Biochemist: The binder covers a mostly helical face of Prp, a bacterial cysteine protease involved in ribosomal protein processing. The middle of that face is greasy and fairly shallow, built from small alanines plus valine and leucine, while asparagines, lysines and an arginine bring polarity and positive charge around it. Here are the two chains, each numbered sequentially.
Target, Prp: MITAEFNYGRNGVLKSFVFSGHDNSGPRGENVICAAASALALNFSQSVVKLLKLRLTGEIKEGLINLSTAEEAGAESAEGLRLLTASVRLGFTSINEKYGEVIKIIETIKD
Starting binder, a 67-residue minibinder: SELSEEEKERYEFLGWISFIAAATAKLQGNKELADELTRVGYELIENGSEEDEEEFARLADEVARAI

Folding the sequences together gives this model.
């Protein structure tokens, strides 16, 4: 089961993101789906750092991407982060459209 | 042996994902991996196959390990 968790602050800006269950364990084309989801997640993470100049902390390893913003985003970076977050979420829903419900998408607002 | 419209759409979608992975490889400074992912992306879009899917998965996994 691939899971993509998005944790938002009260202002709708992403504070952390957890993508899990994309390890290569199934004999069915799951490794392809996992690779696709990983490519989107990594591109998102790189975009946050390179385009918005925000720092991410946490870990990336096989089957787990667990990242948080290190500091609160300023107003301009917050808008960019909302857009990039919506973009990667669209990518995950597009995978689900093409391959069936293979990614569980969870969105949470944290106090 | 003929590809259904659904199979063609899945290969095409995956080809675009391969281009996204290529962009990430470029940001990592790995031009060779980026070129490979770009080539596989075109193959998936033009005439995709299970071999192309597996090659994409291997190459995209290399991007993930480089982090």
């Amino acid at each position: 089961m691939i899971t993509a968790e998005f944790n938002y602050g009260r202002n709708g800006v992403l504070k952390s993101f957890v993508f899990s269950g994309h390890d290569n364990s199934g004999p069915r084309g799951e490794n392809v789906i996992c690779a696709a989801a990983s490519a989107l997640a990594l591109n998102f993470s790189q975009s946050v750092v390179k385009l918005l100049k925000l720092r991410l902390t946490g870990e990336i390893k096989e089957g787990l991407i667990n990242l948080s913003t290190a500091e609160e985003a300023g107003a301009e970076s917050a808008e960019g982060l909302r857009l990039l977050t919506a973009s990667v979420r669209l990518g995950f829903t597009s995978i689900n459209e093409k391959y069936g419900e293979v990614i569980k998408i969870i969105e949470t607002i944290k106090d | 042996s003929e590809l259904s419209e659904e199979e063609k759409e899945r290969y095409e979608f995956l080809g675009w994902i391969s281009f996204i992975a290529a962009a990430t490889a470029k940001l990592q400074g790995n031009k060779e991996l980026a070129d490979e992912l770009t080539r596989v992306g075109y193959e998936l879009i033009e005439n995709g196959s299970e071999e192309d899917e597996e090659e994409f998965a291997r190459l995209a996994d290399e991007v993930a390990r480089a982090i």
How does the starting binder sit on that face?

Structural biologist: It uses helix 1 and helix 3. On helix 1, E9 forms a salt bridge with the target's K98, F13 lies against S94, I95, K98 and Y99, and I17 rests on A36 and L40. On helix 3, F56 covers A35 and A36, while A57 sits by V32. The binder's last residue, I67, touches L42 and I60. Bear in mind that these structures and binding effects are all computed; plausible as they look, nothing here has been measured.

Biochemist: Start with D61L. D61 is on helix 3, facing the target but with no steady contact. Should D61L go into the affinity-maturation round?

Structural biologist: Yes; it is predicted to boost binding, so it joins the working design. L61 now packs against the target's C34 and A35, and the neighboring A60 also meets A35. T24's hydrogen bond to N43 drops out of the model, yet the balance is still favorable. Probably a greasy side chain simply suits this nonpolar patch better than a charged one.

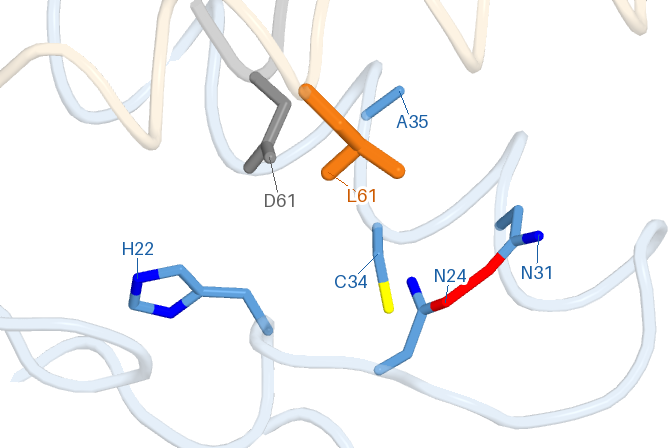
D61L on the binder, with the target's H22, N24, N31, C34 and A35; the old side chain is gray, the new one orange and the target's residues blue. In every panel, a dashed line is a polar contact in that particular model; the text counts only contacts that most of the models share.

Biochemist: Next, a double variant, E9D with S49T. E9 holds the salt bridge to K98, and S49 sits in a loop without a steady target contact. If it isn't too much trouble, could you let me know whether the pair is likely to hurt the interaction with the target?

Structural biologist: No, it should actually help, according to the predictions, and both mutations are carried forward. D9 keeps the salt bridge to K98, and T49 still touches nothing steadily. The contacts therefore don't explain the gain, and we can't say which mutation earns it. What we can infer is that the shorter acid still satisfies the lysine.

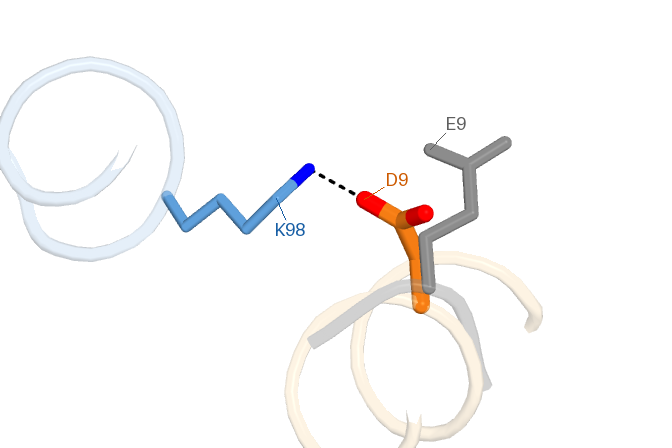
E9D on the binder, with the target's K98.

Biochemist: Now F56M, on helix 3. F56 lies over the target's A35 and A36. Real talk, is F56M bad news for binding?

Structural biologist: Yes, predicted binding suffers, and F56 stays. M56 makes only faint contact with V32 and A35. E50 picks up a salt bridge with the target's R28, but that doesn't rescue the variant. The likely reason is that the broad aromatic ring covers the small alanines better than a slim, flexible chain does.

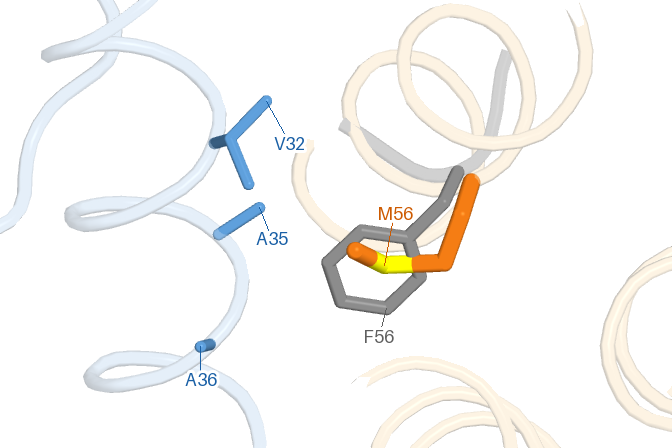
F56M on the binder, with the target's V32, A35 and A36.

Biochemist: Then L14M with I20H, both on helix 1. L14 touches V32 and Y99; I20 packs on N43. Should this pair go into the round?

Structural biologist: No; it seems to undermine binding in the predictions, so the working design is unchanged. Oddly, the contacts look no poorer. M14 keeps V32 and Y99 and adds A36, while H20 touches L40 and N43 and its backbone hydrogen-bonds to N43. The contact picture doesn't explain the loss, and the two mutations can't be separated.

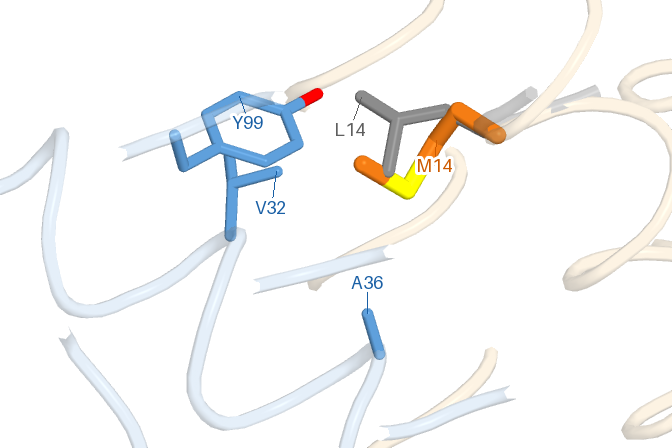
L14M on the binder, with the target's V32, A36 and Y99.

Biochemist: E54Q is next. E54 is on helix 3, with no steady target contact. Is it likely to hurt the interaction?

Structural biologist: No, it is expected to help, and Q54 enters the working design. The new side chain packs on the target's R28 and hydrogen-bonds to N31, and D9 now packs on K98 as well. A neutral, polar amide seems a good match for this polar edge, though an acid beside an arginine might have looked reasonable too.

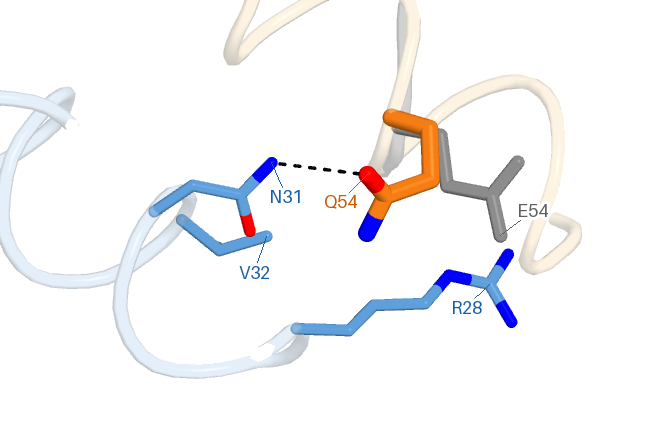
E54Q on the binder, with the target's R28, N31 and V32.

Biochemist: What about A57I? A57 is a small residue on helix 3, tucked against the target's N31 and V32. Bad news for binding, or not?

Structural biologist: Bad news: predicted binding falls a long way, and A57 stays. I57 does touch N31, V32 and A35, and helix 1 even gains contacts: R10 to the backbone of K98, I20 to L40, T24 to N43. But Q54 loses its packing on R28. My inference is that the extra bulk fits poorly where the helix runs close to the target, so more contacts don't mean a better fit.

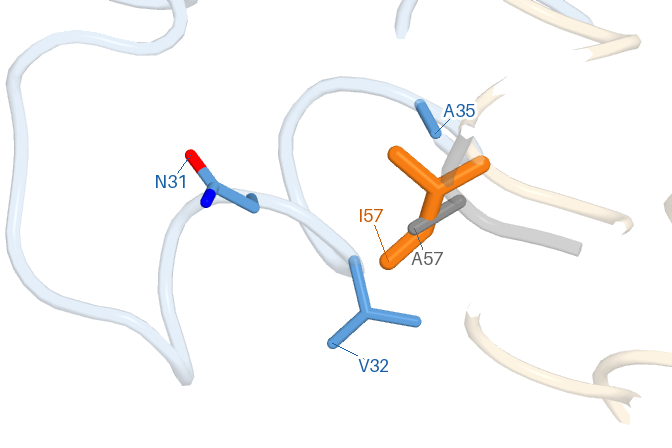
A57I on the binder, with the target's N31, V32 and A35.

Biochemist: Let's revisit position 61 with L61D, which restores the original aspartate in the updated background. L61 currently packs on the target's N24 and A35. Does L61D belong in the affinity-maturation round?

Structural biologist: No; it is predicted to weaken binding, and L61 remains. D61 has only a marginal contact with N24, although T24's hydrogen bond to N43 returns. This agrees with the first variant: in both backgrounds leucine is favored over aspartate, plausibly because the acid gives up nonpolar contact.

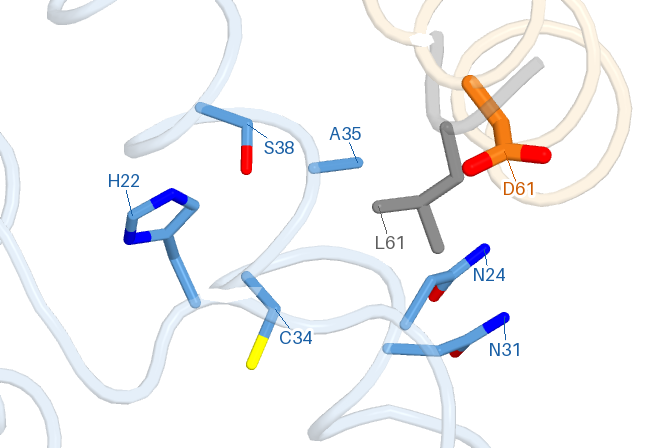
L61D on the binder, with the target's H22, N24, N31, C34, A35 and S38.

Biochemist: I17V is a subtle one, on helix 1. I17 packs on A36 and L40. Could you tell me whether losing one carbon is likely to hurt?

Structural biologist: Yes, it likely does, by the predictions, so I17 is kept. V17 still packs on A36 but no longer reaches L40. The shorter side chain probably leaves part of the greasy surface uncovered.

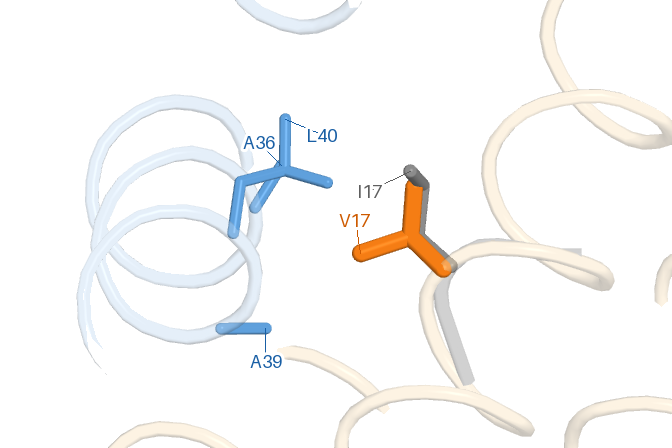
I17V on the binder, with the target's A36, A39 and L40.

Biochemist: Now E53Q on helix 3, where E53 packs against V32. Real talk, is removing that charge bad for binding?

Structural biologist: It's neutral news: predicted binding is about the same, and the working design keeps E53. Q53 still packs on V32, and R10 gains a hydrogen bond to the backbone of K98. The two side chains are similar in size, and the negative charge appears to matter little here.

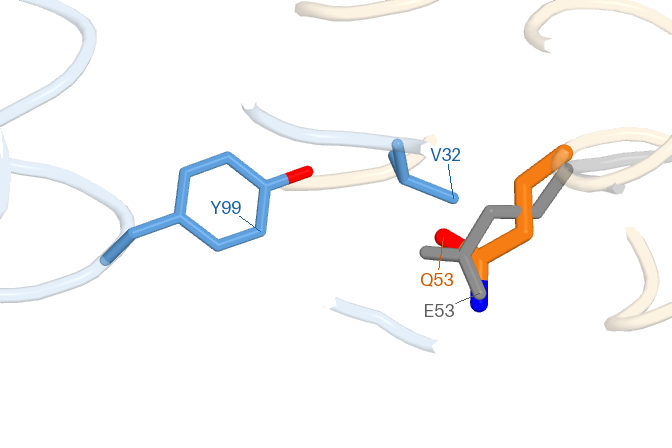
E53Q on the binder, with the target's V32 and Y99.

Biochemist: Next is I20W together with E53I. I20 packs on N43, and E53 on V32. Should both go forward?

Structural biologist: No; the pair is predicted to undermine binding badly, and neither mutation is adopted. W20 packs on L40, with its backbone hydrogen-bonded to N43, and I53 stays on V32. T24 gains contacts with L42 and the backbone of N43, and R10 one with the backbone of K98, but I17 loses L40. Perhaps the large tryptophan crowds its neighbor I17, though the pair doesn't let us assign blame.

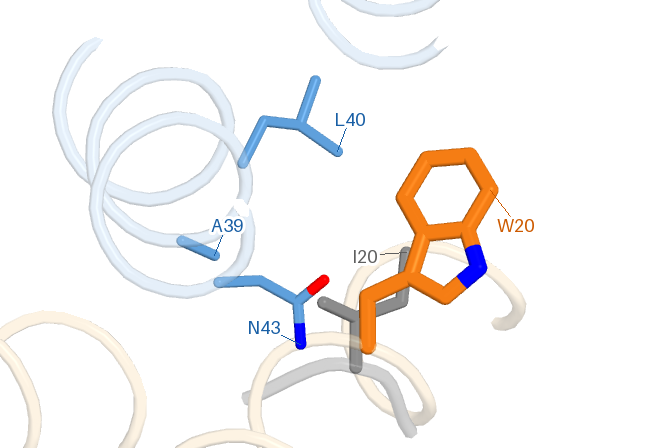
I20W on the binder, with the target's A39, L40 and N43.

Biochemist: T24N, then. T24 is on helix 1 and, in the present working design, only grazes N43 and Q46. Is asparagine likely to hurt the interaction?

Structural biologist: No, it should help, as modelled, and it is carried forward. The binder's N24 hydrogen-bonds to N43 and to the backbone of A39, and it packs on N43. Elsewhere, L27 now packs on Q46 and L61 on C34. An amide probably suits this polar spot because it can both donate and accept hydrogen bonds.

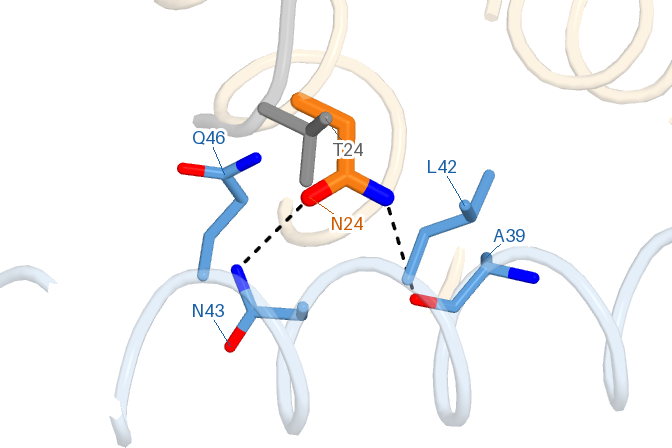
T24N on the binder, with the target's A39, L42, N43 and Q46.

Biochemist: One turn along helix 1, L27 packs on Q46. Is L27F bad news?

Structural biologist: Neither bad nor good: the predictions show essentially no change, so L27 stays. F27 holds Q46 and extends to K50, but L61 loses its contacts with the target's N24 and C34. The larger ring's added reach may be offset by those losses.

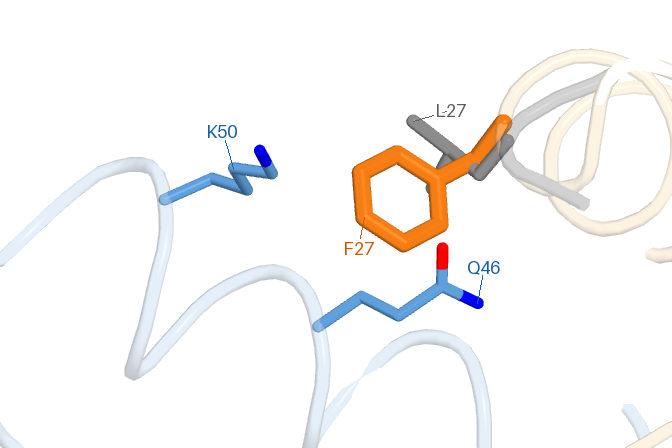
L27F on the binder, with the target's Q46 and K50.

Biochemist: Now R10W with A21V, both on helix 1. R10 packs on K98 and Y99, while A21 has slight contact with A39. Would you take this pair into the round?

Structural biologist: No; predicted binding drops sharply, and both original residues stay. The model no longer settles on a reliable placement for the binder, so there are no new contacts worth reading. Both mutations add bulk, which may disturb the fit, but nothing here tells us which one does the damage.

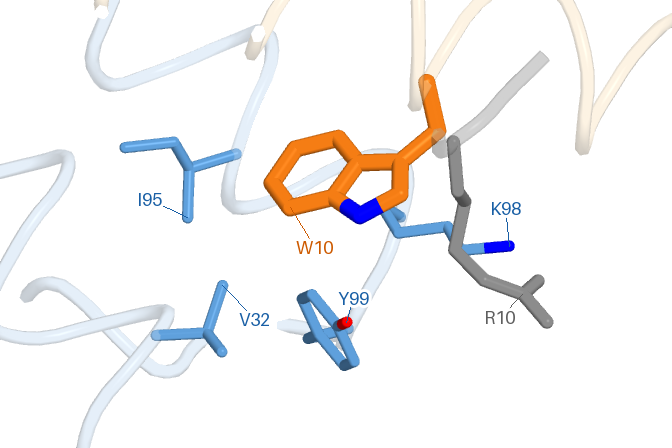
R10W on the binder, with the target's V32, I95, K98 and Y99.

Biochemist: D52A is on helix 3, and D52 has no steady target contact. Is it likely to hurt?

Structural biologist: No, the interaction probably stays the same, and D52 is retained. A52 makes no steady contact either. The binder's N24 picks up packing on L42, without any clear predicted benefit. A side chain this far from the target likely has little direct say in binding.

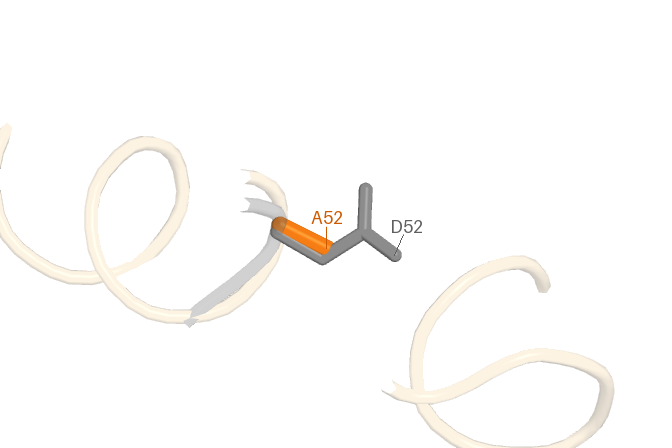
D52A on the binder, with no target residue close enough to be drawn.

Biochemist: L27F comes back, this time with Q28I. L27 packs on Q46; Q28 has no steady contact. Any bad news from the pair?

Structural biologist: None to speak of: predicted binding is roughly level, and the working design stands. F27 again touches Q46 and K50, while I28 still makes no steady contact. A60 loses A35, and L61 loses C34. As with L27F alone, a gain at one end seems to be paid for at the other.

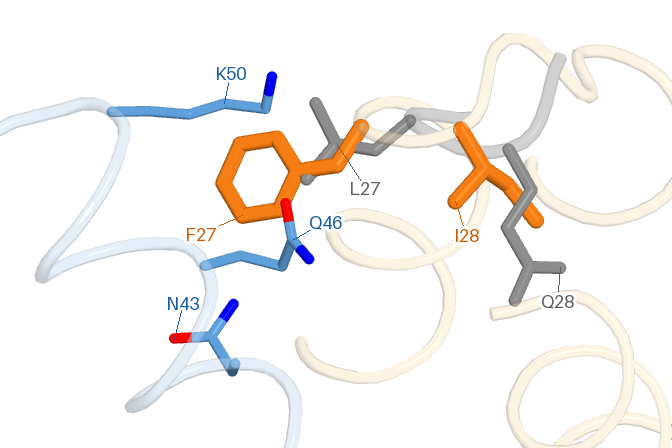
L27F and Q28I on the binder, with the target's N43, Q46 and K50.

Biochemist: F13K with F56L changes both helices. F13 packs on S94, I95 and K98, and F56 on A35 and A36. Should they go in?

Structural biologist: No; the pair is predicted to undermine binding severely, so both phenylalanines stay. Again the model finds no dependable placement, and the new contacts can't be read. Putting a lysine near the target's K98 probably invites charge repulsion and gives up aromatic cover, but F56L may contribute as well.

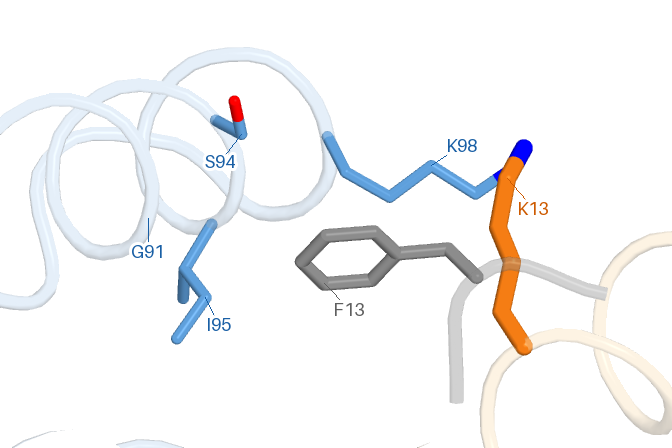
F13K on the binder, with the target's G91, S94, I95 and K98.

Biochemist: Next, L27F with I67V. L27 packs on Q46, and I67, at the binder's end, on L42 and I60. Is that likely to hurt?

Structural biologist: Probably not; the predicted interaction is about as strong as before, and neither mutation is adopted. V67 keeps both L42 and I60, and F27 touches Q46 and K50, though L61 loses C34. A slightly smaller greasy residue seems to serve at position 67, at least alongside F27.

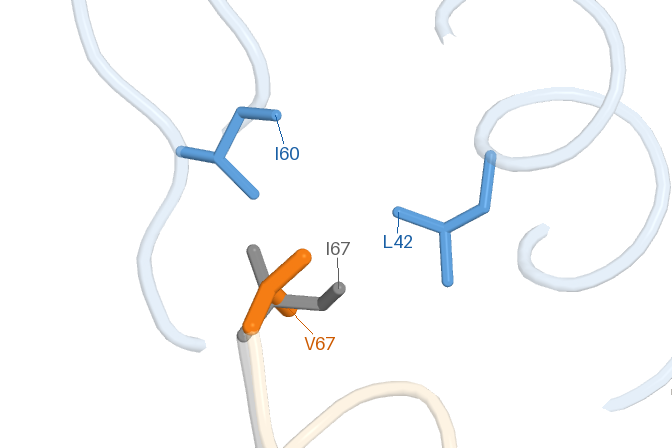
I67V on the binder, with the target's L42 and I60.

Biochemist: And N30D, in a loop, where N30 makes no steady target contact. Real talk, is the added negative charge a problem?

Structural biologist: It's neutral news: predicted binding hardly moves, and N30 stays. D30 makes no steady contact either, so the charge is probably too remote to matter much.

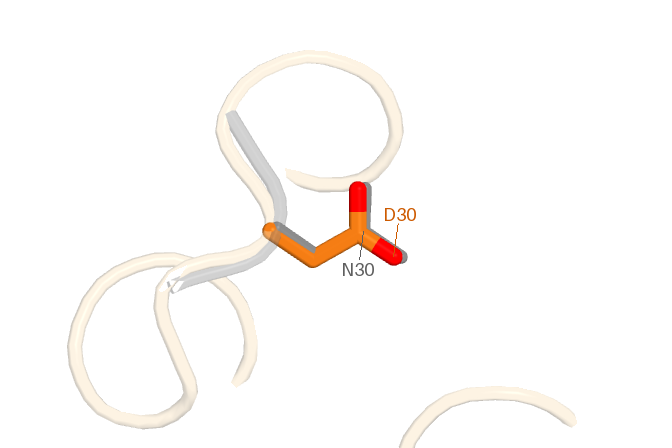
N30D on the binder, with no target residue close enough to be drawn.

Biochemist: So where does the working design end up?

Structural biologist: It carries E9D, T24N, S49T, E54Q and D61L, and is predicted to bind far better than the starting binder.
Final binder: SELSEEEKDRYEFLGWISFIAAANAKLQGNKELADELTRVGYELIENGTEEDEQEFARLALEVARAI

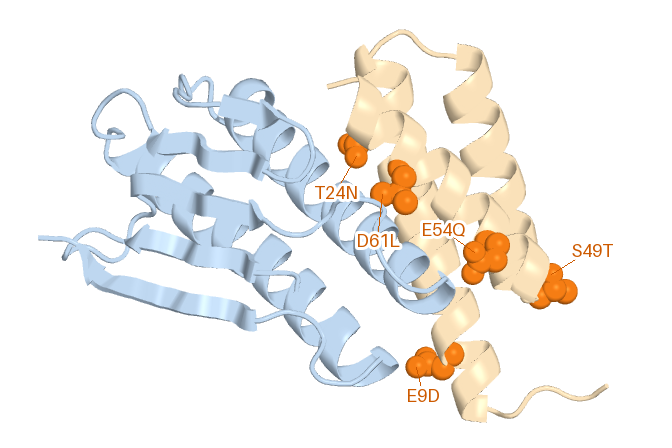
The whole final complex, with the target pale blue, the binder pale orange and the side chains that differ from the start as orange spheres.

Biochemist: What does this target want from a binder, then?

Structural biologist: The predictions favor greasy side chains over the central patch, sized to each spot. Position 17 wants isoleucine rather than valine, to cover A36 and L40. Position 56 wants phenylalanine over A35 and A36; methionine alone is worse. Position 61 wants leucine, not aspartate, near C34 and A35. Position 57 wants to stay small, since isoleucine there costs a great deal.

Around that patch, they favor matched polarity. Asparagine at 24 suits N43 and the backbone of A39, and glutamine at 54 suits the edge near R28, although its hydrogen bond to N31 isn't among the final contacts. An acid at 9 pairs with K98, but the preference for aspartate over glutamate is uncertain because S49T came with it.

Biochemist: And what should a designer avoid, or treat as open?

Structural biologist: Avoid bulk at 57, a charge at 61, and trimming 17 or 56. Be wary of replacing R10, F13, L14 or I20: every variant that did so lost ground, but always with a second mutation, so their individual roles are unproven. Positions 27, 30, 52 and 53 look tolerant of the single swaps tried, though E53I appears only in a poor pair. And don't just count contacts: A57I gained several and still fared far worse.